Recognition of an ANTAR domain-containing protein by a nanobody

The target is an ANTAR domain-containing protein from Streptomyces chartreusis, or possibly one domain of it, with this sequence: MTGQSRGDDHSTDPLFELEREIQQLKDDSAAHATLNQALGIMVTLGHVSPDKGQRVLREVAQQARLPRASVAALVLHWAWAGEIPAEIRPHFEEALGRHGPPQTPGSSIPPGSG

The site is largely helical. It combines small residues such as Ala31, Thr34, Ala69 and Ala73 with the hydrophobic Leu66, Leu74 and Ile88, the rings of His77 and Trp80, and the acidic Glu83 and Glu87.

The binder is a nanobody, whose starting sequence is: DVQLQESGGGSVQAGGSLTLSCTASGLNVDISLMGWYRQAPGKERELIATIFNEGFARYKDSVQGRFIITRDNTGDNTKSTVTLQMNRLKPEDTAVYYCNTINLATREDTWGQGTRVTVSS

Computed backbone of the complex, before any changes:
């Protein structure tokens, strides 16, 4: 192996492109893990099937204009702190009314949520 | 690793304003909650404001209407800047203010070193 190829800036360097791809794969893996954790919480505490939980997350993400990973992170936060942003709560209530059990996860949120 | 850099502290007379800034790097923006805490002398550190994404802010009652938290997530999903505009400051707001970020999926958090705010009467 001899010499390094030069002439390109950082944005076209093959090493930078590979590092970007590796970081993207790590980010995708973390997003997938977050979604799976949120689905587990929704099955256990929200009383929805995994398929219905996926639809709830997708619909909330669409209506709130957030990535699904962000909505999943909010489900995890709700399980931890009992709080969901007031601006998003109606989206969860509507989606759970369509796909979930007779009661919504919001009805089990501890007092003091915003 | 997540890194936080705070700025904007200082001294001001009651009724004045200050703006704190916190630049974060190395985080997963989509799943990170960011916020400001403060610790007055002899008191426990308390949460005063949080923001998720760019539009979901929450405030402690004692600062509601006086403080404004904003967050700018421009860039490559690993960087974020959070700003706390503090208006109508009172001597009771004197504290060290800490920027914080929490990964909501892992519960890992990172703290800034703190920036001192002094409000004289």
């Amino acid at each position: 192996m001899t010499g390094q190829s030069r002439g390109d800036d950082h944005s076209t360097d093959p090493l930078f492109e590979l590092e970007r791809e590796i970081q993207q794969l790590k980010d995708d893996s973390a997003a997938h893990a977050t979604l799976n954790q949120a689905l587990g919480i929704m099955v256990t505490l929200g009383h929805v099937s995994p398929d219905k939980g996926q639809r709830v997350l997708r619909e909330v993400a669409q209506q709130a204009r957030l990535p699904r990973a962000s909505v999943a992170a909010l489900v995890l936060h709700w399980a931890w702190a009992g709080e969901i942003p007031a601006e998003i709560r109606p989206h969860f209530e509507e989606a759970l009314g369509r796909h979930g059990p007779p009661q919504t996860p919001g009805s089990s949120i501890p007092p003091g949520s915003g | 690793d997540v890194q936080l850099q705070e700025s904007g502290g200082g001294s001001v007379q009651a009724g004045g304003s200050l703006t704190l800034s916190c630049t974060a790097s190395g985080l997963n923006v989509d799943i990170s909650l960011m916020g400001w805490y403060r610790q007055a002398p002899g008191k426990e550190r308390e949460l005063i404001a949080t923001i998720f994404n760019e539009g979901f802010a929450r405030y402690k009652d004692s600062v509601q209407g006086r403080f404004i938290i904003t967050r700018d997530n421009t860039g490559d999903n690993t960087k974020s800047t959070v700003t706390l505009q503090m208006n109508r400051l009172k001597p009771e707001d004197t504290a060290v203010y800490y920027c914080n970020t929490i990964n909501l999926a892992t519960r890992e958090d990172t703290w800034g070193q703190g920036t001192r705010v002094t409000v004289s009467s």

It meets the target through its three binding loops, CDR1, CDR2 and CDR3. Residues are numbered sequentially along each chain, without an antibody numbering scheme. Each trial mutates the baseline, the best design so far, and is compared with it. All structures and effects on binding are computed, and none has been tested by experiment.

If S32Y is introduced into the binder, binding is predicted to weaken greatly. Ser32 in CDR1 has no steady contact with the target, so no lost interaction explains why the tyrosine variant lacks a reliable bound structure. The baseline stands.

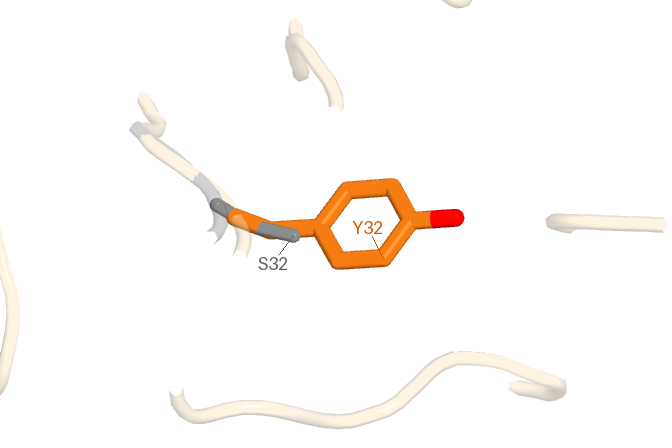
S32Y is laid onto the earlier design's pose, with the old side chain gray and the new one orange; target residues, blue in close-ups, are too distant to appear here. The close-ups each come from a single predicted structure, whose polar contacts are dashed; the text follows the consensus of the predictions, so the two can differ.

Together, S32Y and G55R strongly favor predicted binding. Tyr32, like the serine, makes no steady contact. In CDR2, Gly55 only grazes target Glu87, whereas Arg55 hydrogen-bonds to the backbone of target Ala64. Since G55R alone separates this trial from the previous one, the arginine's long reach probably supplies the advantage. Both mutations enter the baseline.

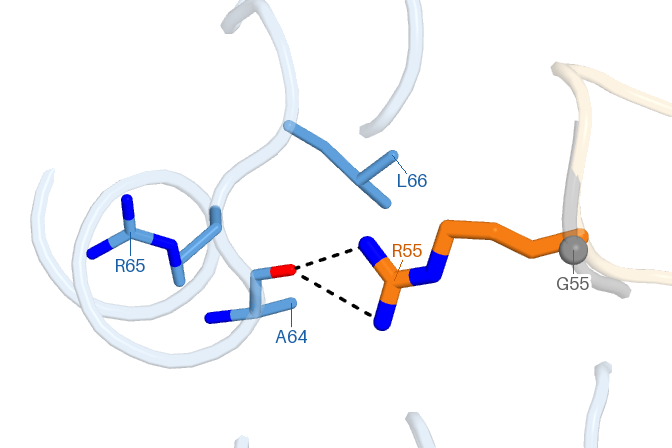
G55R is shown with target Ala64, Arg65 and Leu66.

With F52Y and A105N, predicted engagement with the target fades sharply. Phe52 in CDR2 lies against target Ser70, Ala73 and Leu74, and Ala105 in CDR3 against target Thr34. The variant cannot be placed with confidence. Both mutations add polar groups where close packing may leave them without partners, but their effects cannot be separated. Neither is kept.

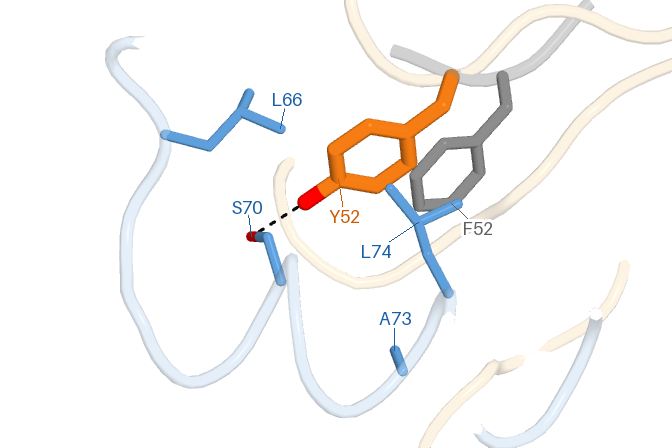
F52Y is shown with target Leu66, Ser70, Ala73 and Leu74.

If L33Y is made in CDR1, binding is expected to weaken. Leu33 only brushes target His77, while Tyr33 rests against it and forms a hydrogen bond. However, binder Arg107 loses its own hydrogen bond to that histidine. The new bond apparently displaces a more useful one, and Leu33 stays.

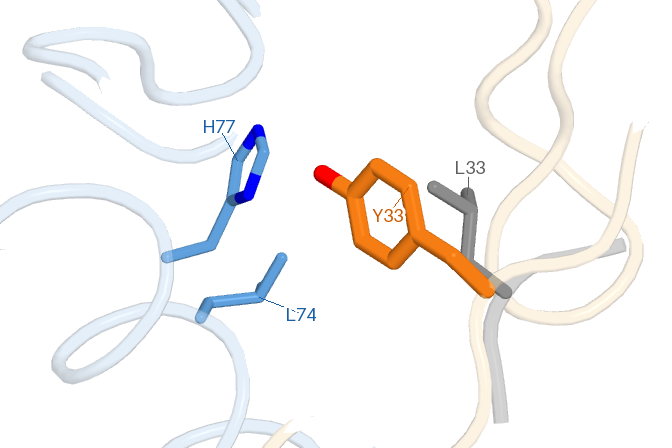
L33Y is shown with target Leu74 and His77.

The pair D30G and R55G strongly disfavors modeled binding. Asp30 in CDR1 contacts target Pro67 and hydrogen-bonds through its backbone to target Ser70, while Arg55 bonds to the target backbone at Ala64. Glycines remove both side chains and may loosen the loops, which could explain why no dependable complex emerges. The baseline is unchanged.

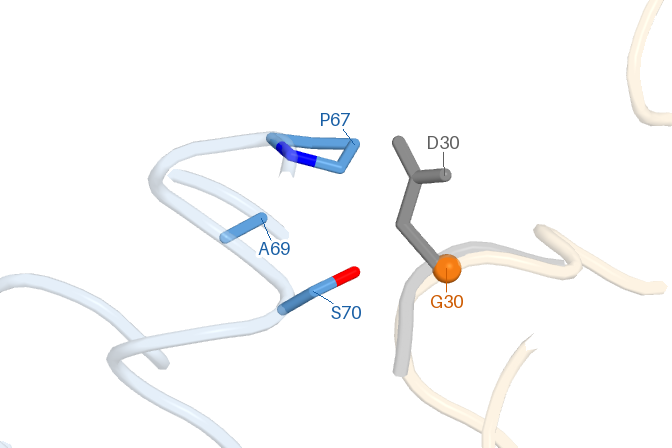
D30G is laid onto the earlier pose beside target Pro67, Ala69 and Ser70.

The R55I variant's engagement is predicted to fall steeply, and its position on the target is uncertain. An isoleucine side chain cannot donate the hydrogen bond that arginine gives to target Ala64. This suggests that bulk alone is insufficient at position 55, and arginine is retained.

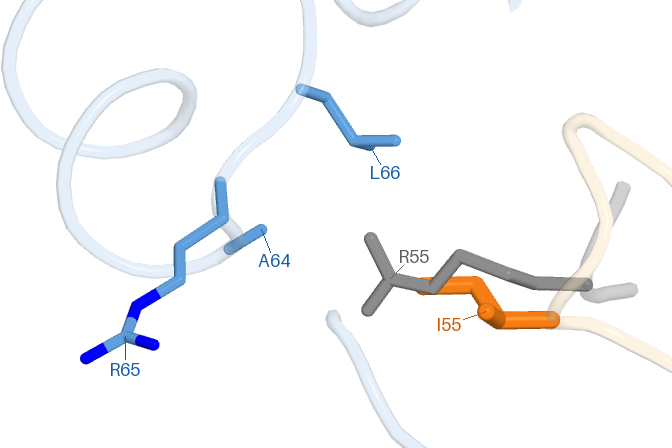
R55I is shown with target Ala64, Arg65 and Leu66.

If N28Y is introduced into CDR1, predicted binding improves. Asn28 scarcely reaches target Asp27, but Tyr28 lies against target Asp27, Ala31 and Ala69, and binder Ile31 gains contact with target Thr34. Alanines leave a shallow, nonpolar helical surface that a flat ring can plausibly cover better than a short amide. The mutation joins the baseline.

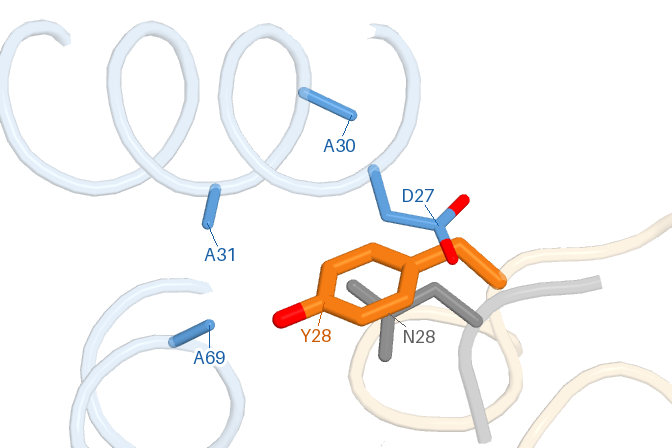
N28Y is shown with target Asp27, Ala30, Ala31 and Ala69.

Y28W, at the same position, strongly disfavors predicted binding. Tryptophan keeps the tyrosine's partners and adds target Ala30. Elsewhere, binder Ile31 loses target Thr34, binder Phe52 loses target Ala73, and binder Arg55 loses a salt bridge that it makes to target Glu87 in the current baseline. The larger ring may shift the whole nanobody, so that a local gain costs more distant contacts. Tyr28 stays.

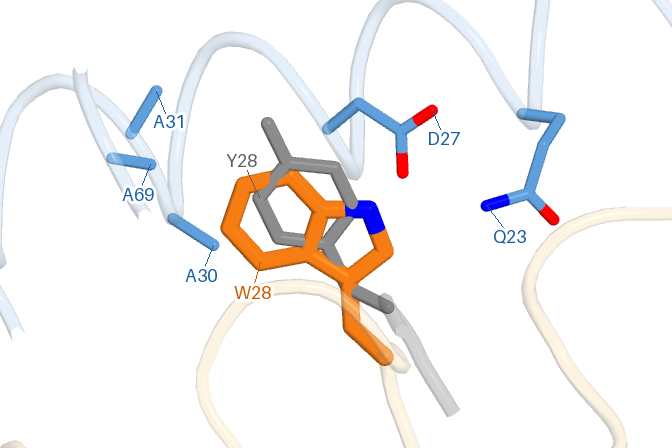
Y28W is shown with target Gln23, Asp27, Ala30, Ala31 and Ala69.

With Y28F and R55V, computed engagement drops greatly, leaving no well-defined complex. Phenylalanine preserves the ring that covers target Ala31 and Ala69 but lacks the hydroxyl. Valine can reproduce neither the arginine's hydrogen bonds, now to the target backbone at Ala64 and Arg65, nor its salt bridge. Given the R55I result, valine may be enough to explain the loss, so the effect of phenylalanine remains unknown. Both are discarded.

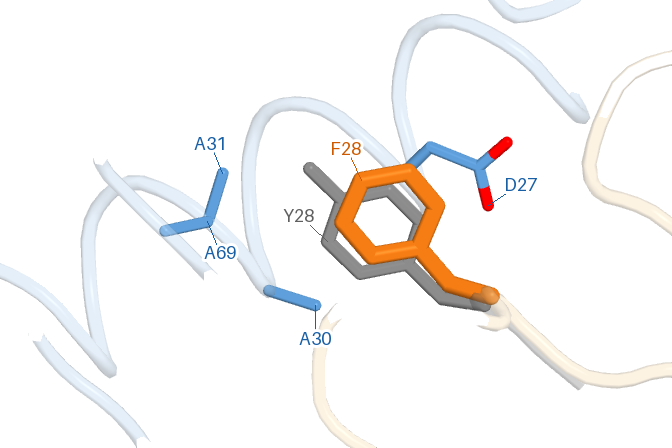
Y28F is laid onto the earlier pose beside target Asp27, Ala30, Ala31 and Ala69.

If Y28I and F56W are introduced together, binding is expected to weaken greatly. Isoleucine removes the ring from the target's alanine-rich patch. Phe56 in CDR2 sits among target Leu66, Pro85, Glu87 and Ile88, where tryptophan may be too large. Either change could account for the lack of a credible bound arrangement, and neither is carried forward.

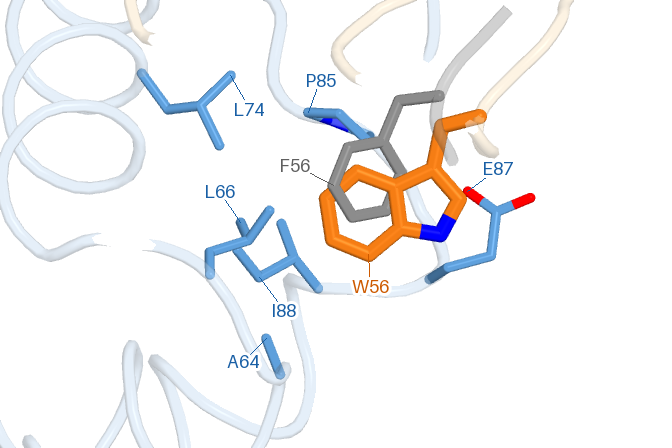
F56W is shown with target Leu66, Pro85, Glu87, Ile88 and their neighbors.

N53D within CDR2 strongly disfavors modeled binding. Asn53 rests on target Leu66, whereas the aspartate variant has no reliable placement. The side chains are nearly the same shape, so charge is the likely cause: a carboxylate is costly to strip of water beside a leucine, and the site already bears acidic groups. Asn53 is kept.

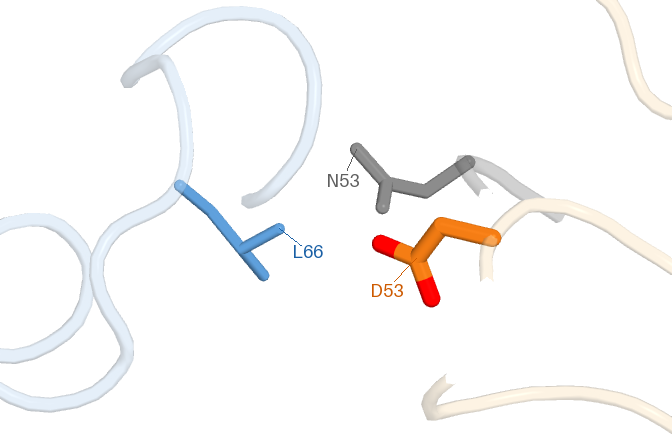
N53D is laid onto the earlier pose beside target Leu66.

With Y28D and A105R, predicted engagement fades sharply, and the mode of binding is unresolved. Aspartate replaces a packed ring with a negative charge near target Asp27, while arginine puts a long, charged chain where a methyl group meets target Thr34. Repulsion, crowding or both may be responsible. The baseline stands.

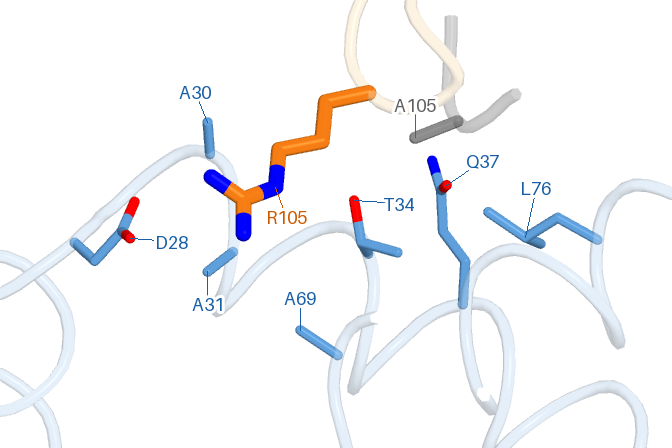
A105R is shown with target Ala31, Thr34, Gln37, Leu76 and their neighbors.

If R107L is made in CDR3, computed binding weakens greatly. Arg107 lies against target Trp80 and hydrogen-bonds to target His77. Leucine keeps the tryptophan contact but loses the bond, along with a positive charge of the kind that aromatic faces attract. Nonpolar contact alone seems inadequate, and the mutation is dropped.

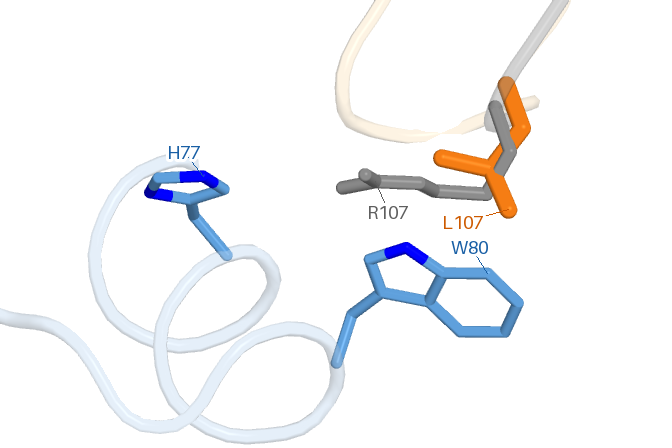
R107L is shown with target His77 and Trp80.

L104V within CDR3 strongly disfavors predicted binding. Like leucine, valine touches target Ala73 and His77. It also reaches target Leu76, and binder Arg55 gains contact with target Leu66. These contacts do not explain the loss, though they show that more partners need not mean a better fit. Leu104 stays.

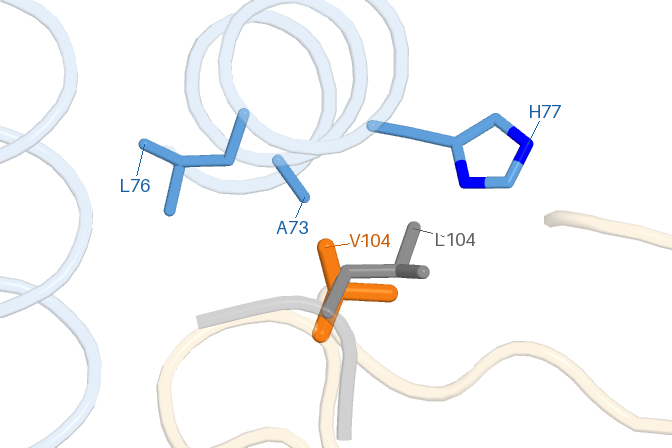
L104V is shown with target Ala73, Leu76 and His77.

The I31F variant's engagement is expected to decline steeply. Ile31 in CDR1 fits among target Thr34, Ala69 and Ala73, but with phenylalanine no convincing complex is found. These short target side chains bring the binder close to the helical backbone, perhaps leaving no room for a rigid ring. Isoleucine is retained.

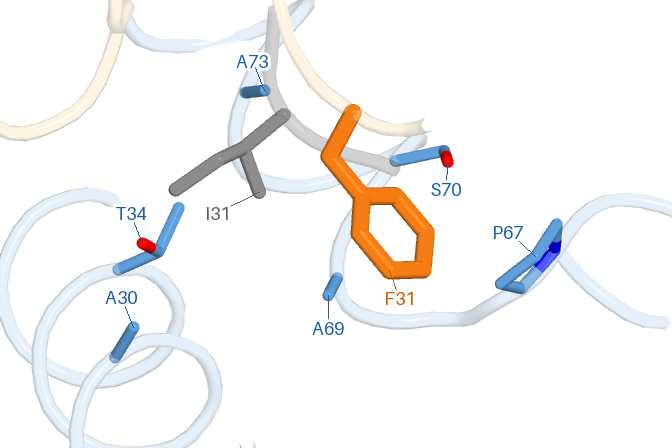
I31F is laid onto the earlier pose beside target Thr34, Ala69, Ala73 and their neighbors.

If R107W is introduced, predicted binding weakens. Tryptophan maintains the arginine's contact with target Trp80 but not its hydrogen bond to target His77. The loss is milder than with leucine, possibly because a broad ring packs better there, yet both results point to the value of arginine's polar end. The baseline is unchanged.

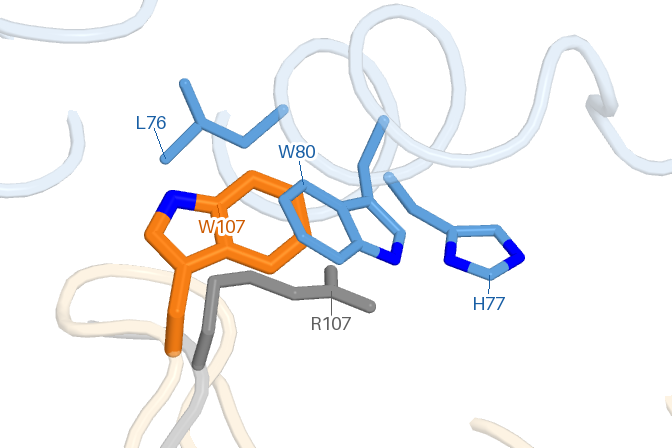
R107W is shown with target Leu76, His77 and Trp80.

L104F strongly disfavors modeled binding. Leucine sits against target Ala73 and His77, whereas the phenylalanine variant cannot be positioned reliably. Since the smaller valine also fares poorly, this spot probably selects for shape as well as hydrophobicity. The mutation is not kept.

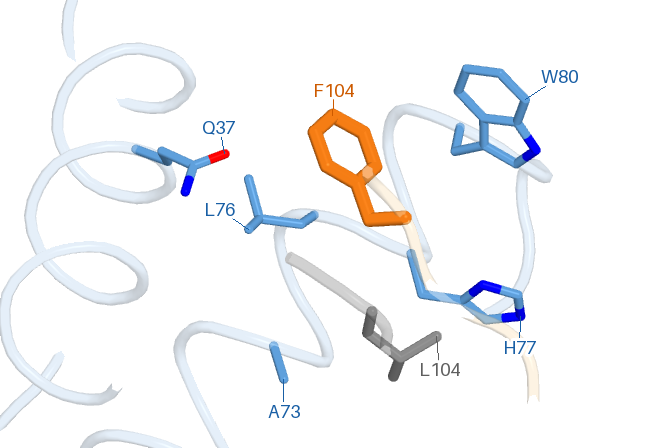
L104F is laid onto the earlier pose beside target Gln37, Ala73, Leu76, His77 and Trp80.

The best design overall carries N28Y, S32Y and G55R. It has a confidently modeled interface and is predicted to bind far better than the starting nanobody. Its sequence is: DVQLQESGGGSVQAGGSLTLSCTASGLYVDIYLMGWYRQAPGKERELIATIFNERFARYKDSVQGRFIITRDNTGDNTKSTVTLQMNRLKPEDTAVYYCNTINLATREDTWGQGTRVTVSS

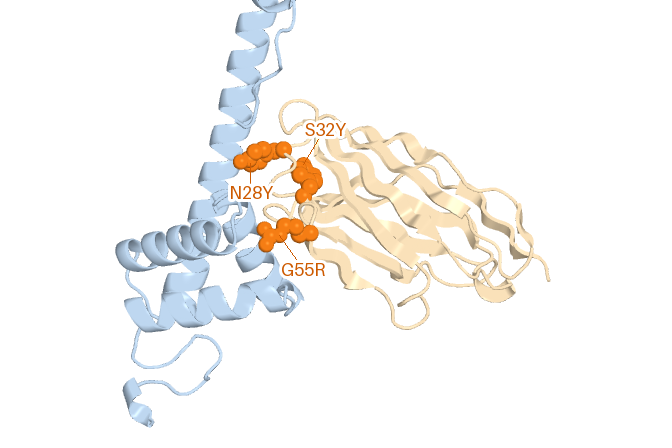
The final complex is shown with the target pale blue, the binder pale orange and the side chains that differ from the start as orange spheres.

For this target, the predictions favor a binder that combines closely fitted packing with well-placed arginines. Binder Tyr28, Ile31, Phe52 and Leu104 cover the alanine-rich helical surface, Phe56 lies between target Leu66 and Ile88, and neutral Asn53 also meets Leu66. Binder Arg55 engages the target's backbone and Glu87, while Arg107 spans target His77 and Trp80. Binder Asp30, Ala105 and Arg58, which forms a salt bridge with target Glu83, complete the interface, although their individual worth is untested. Tyr32 is carried along without evidence of a benefit of its own.

The same predictions argue against larger side chains at binder positions 28 and 31, valine or phenylalanine at 104, a negative charge at 53, hydrophobic replacements for Arg55 or Arg107, and a tyrosine at 33 that competes for target His77. They favor added contacts that leave the existing ones intact.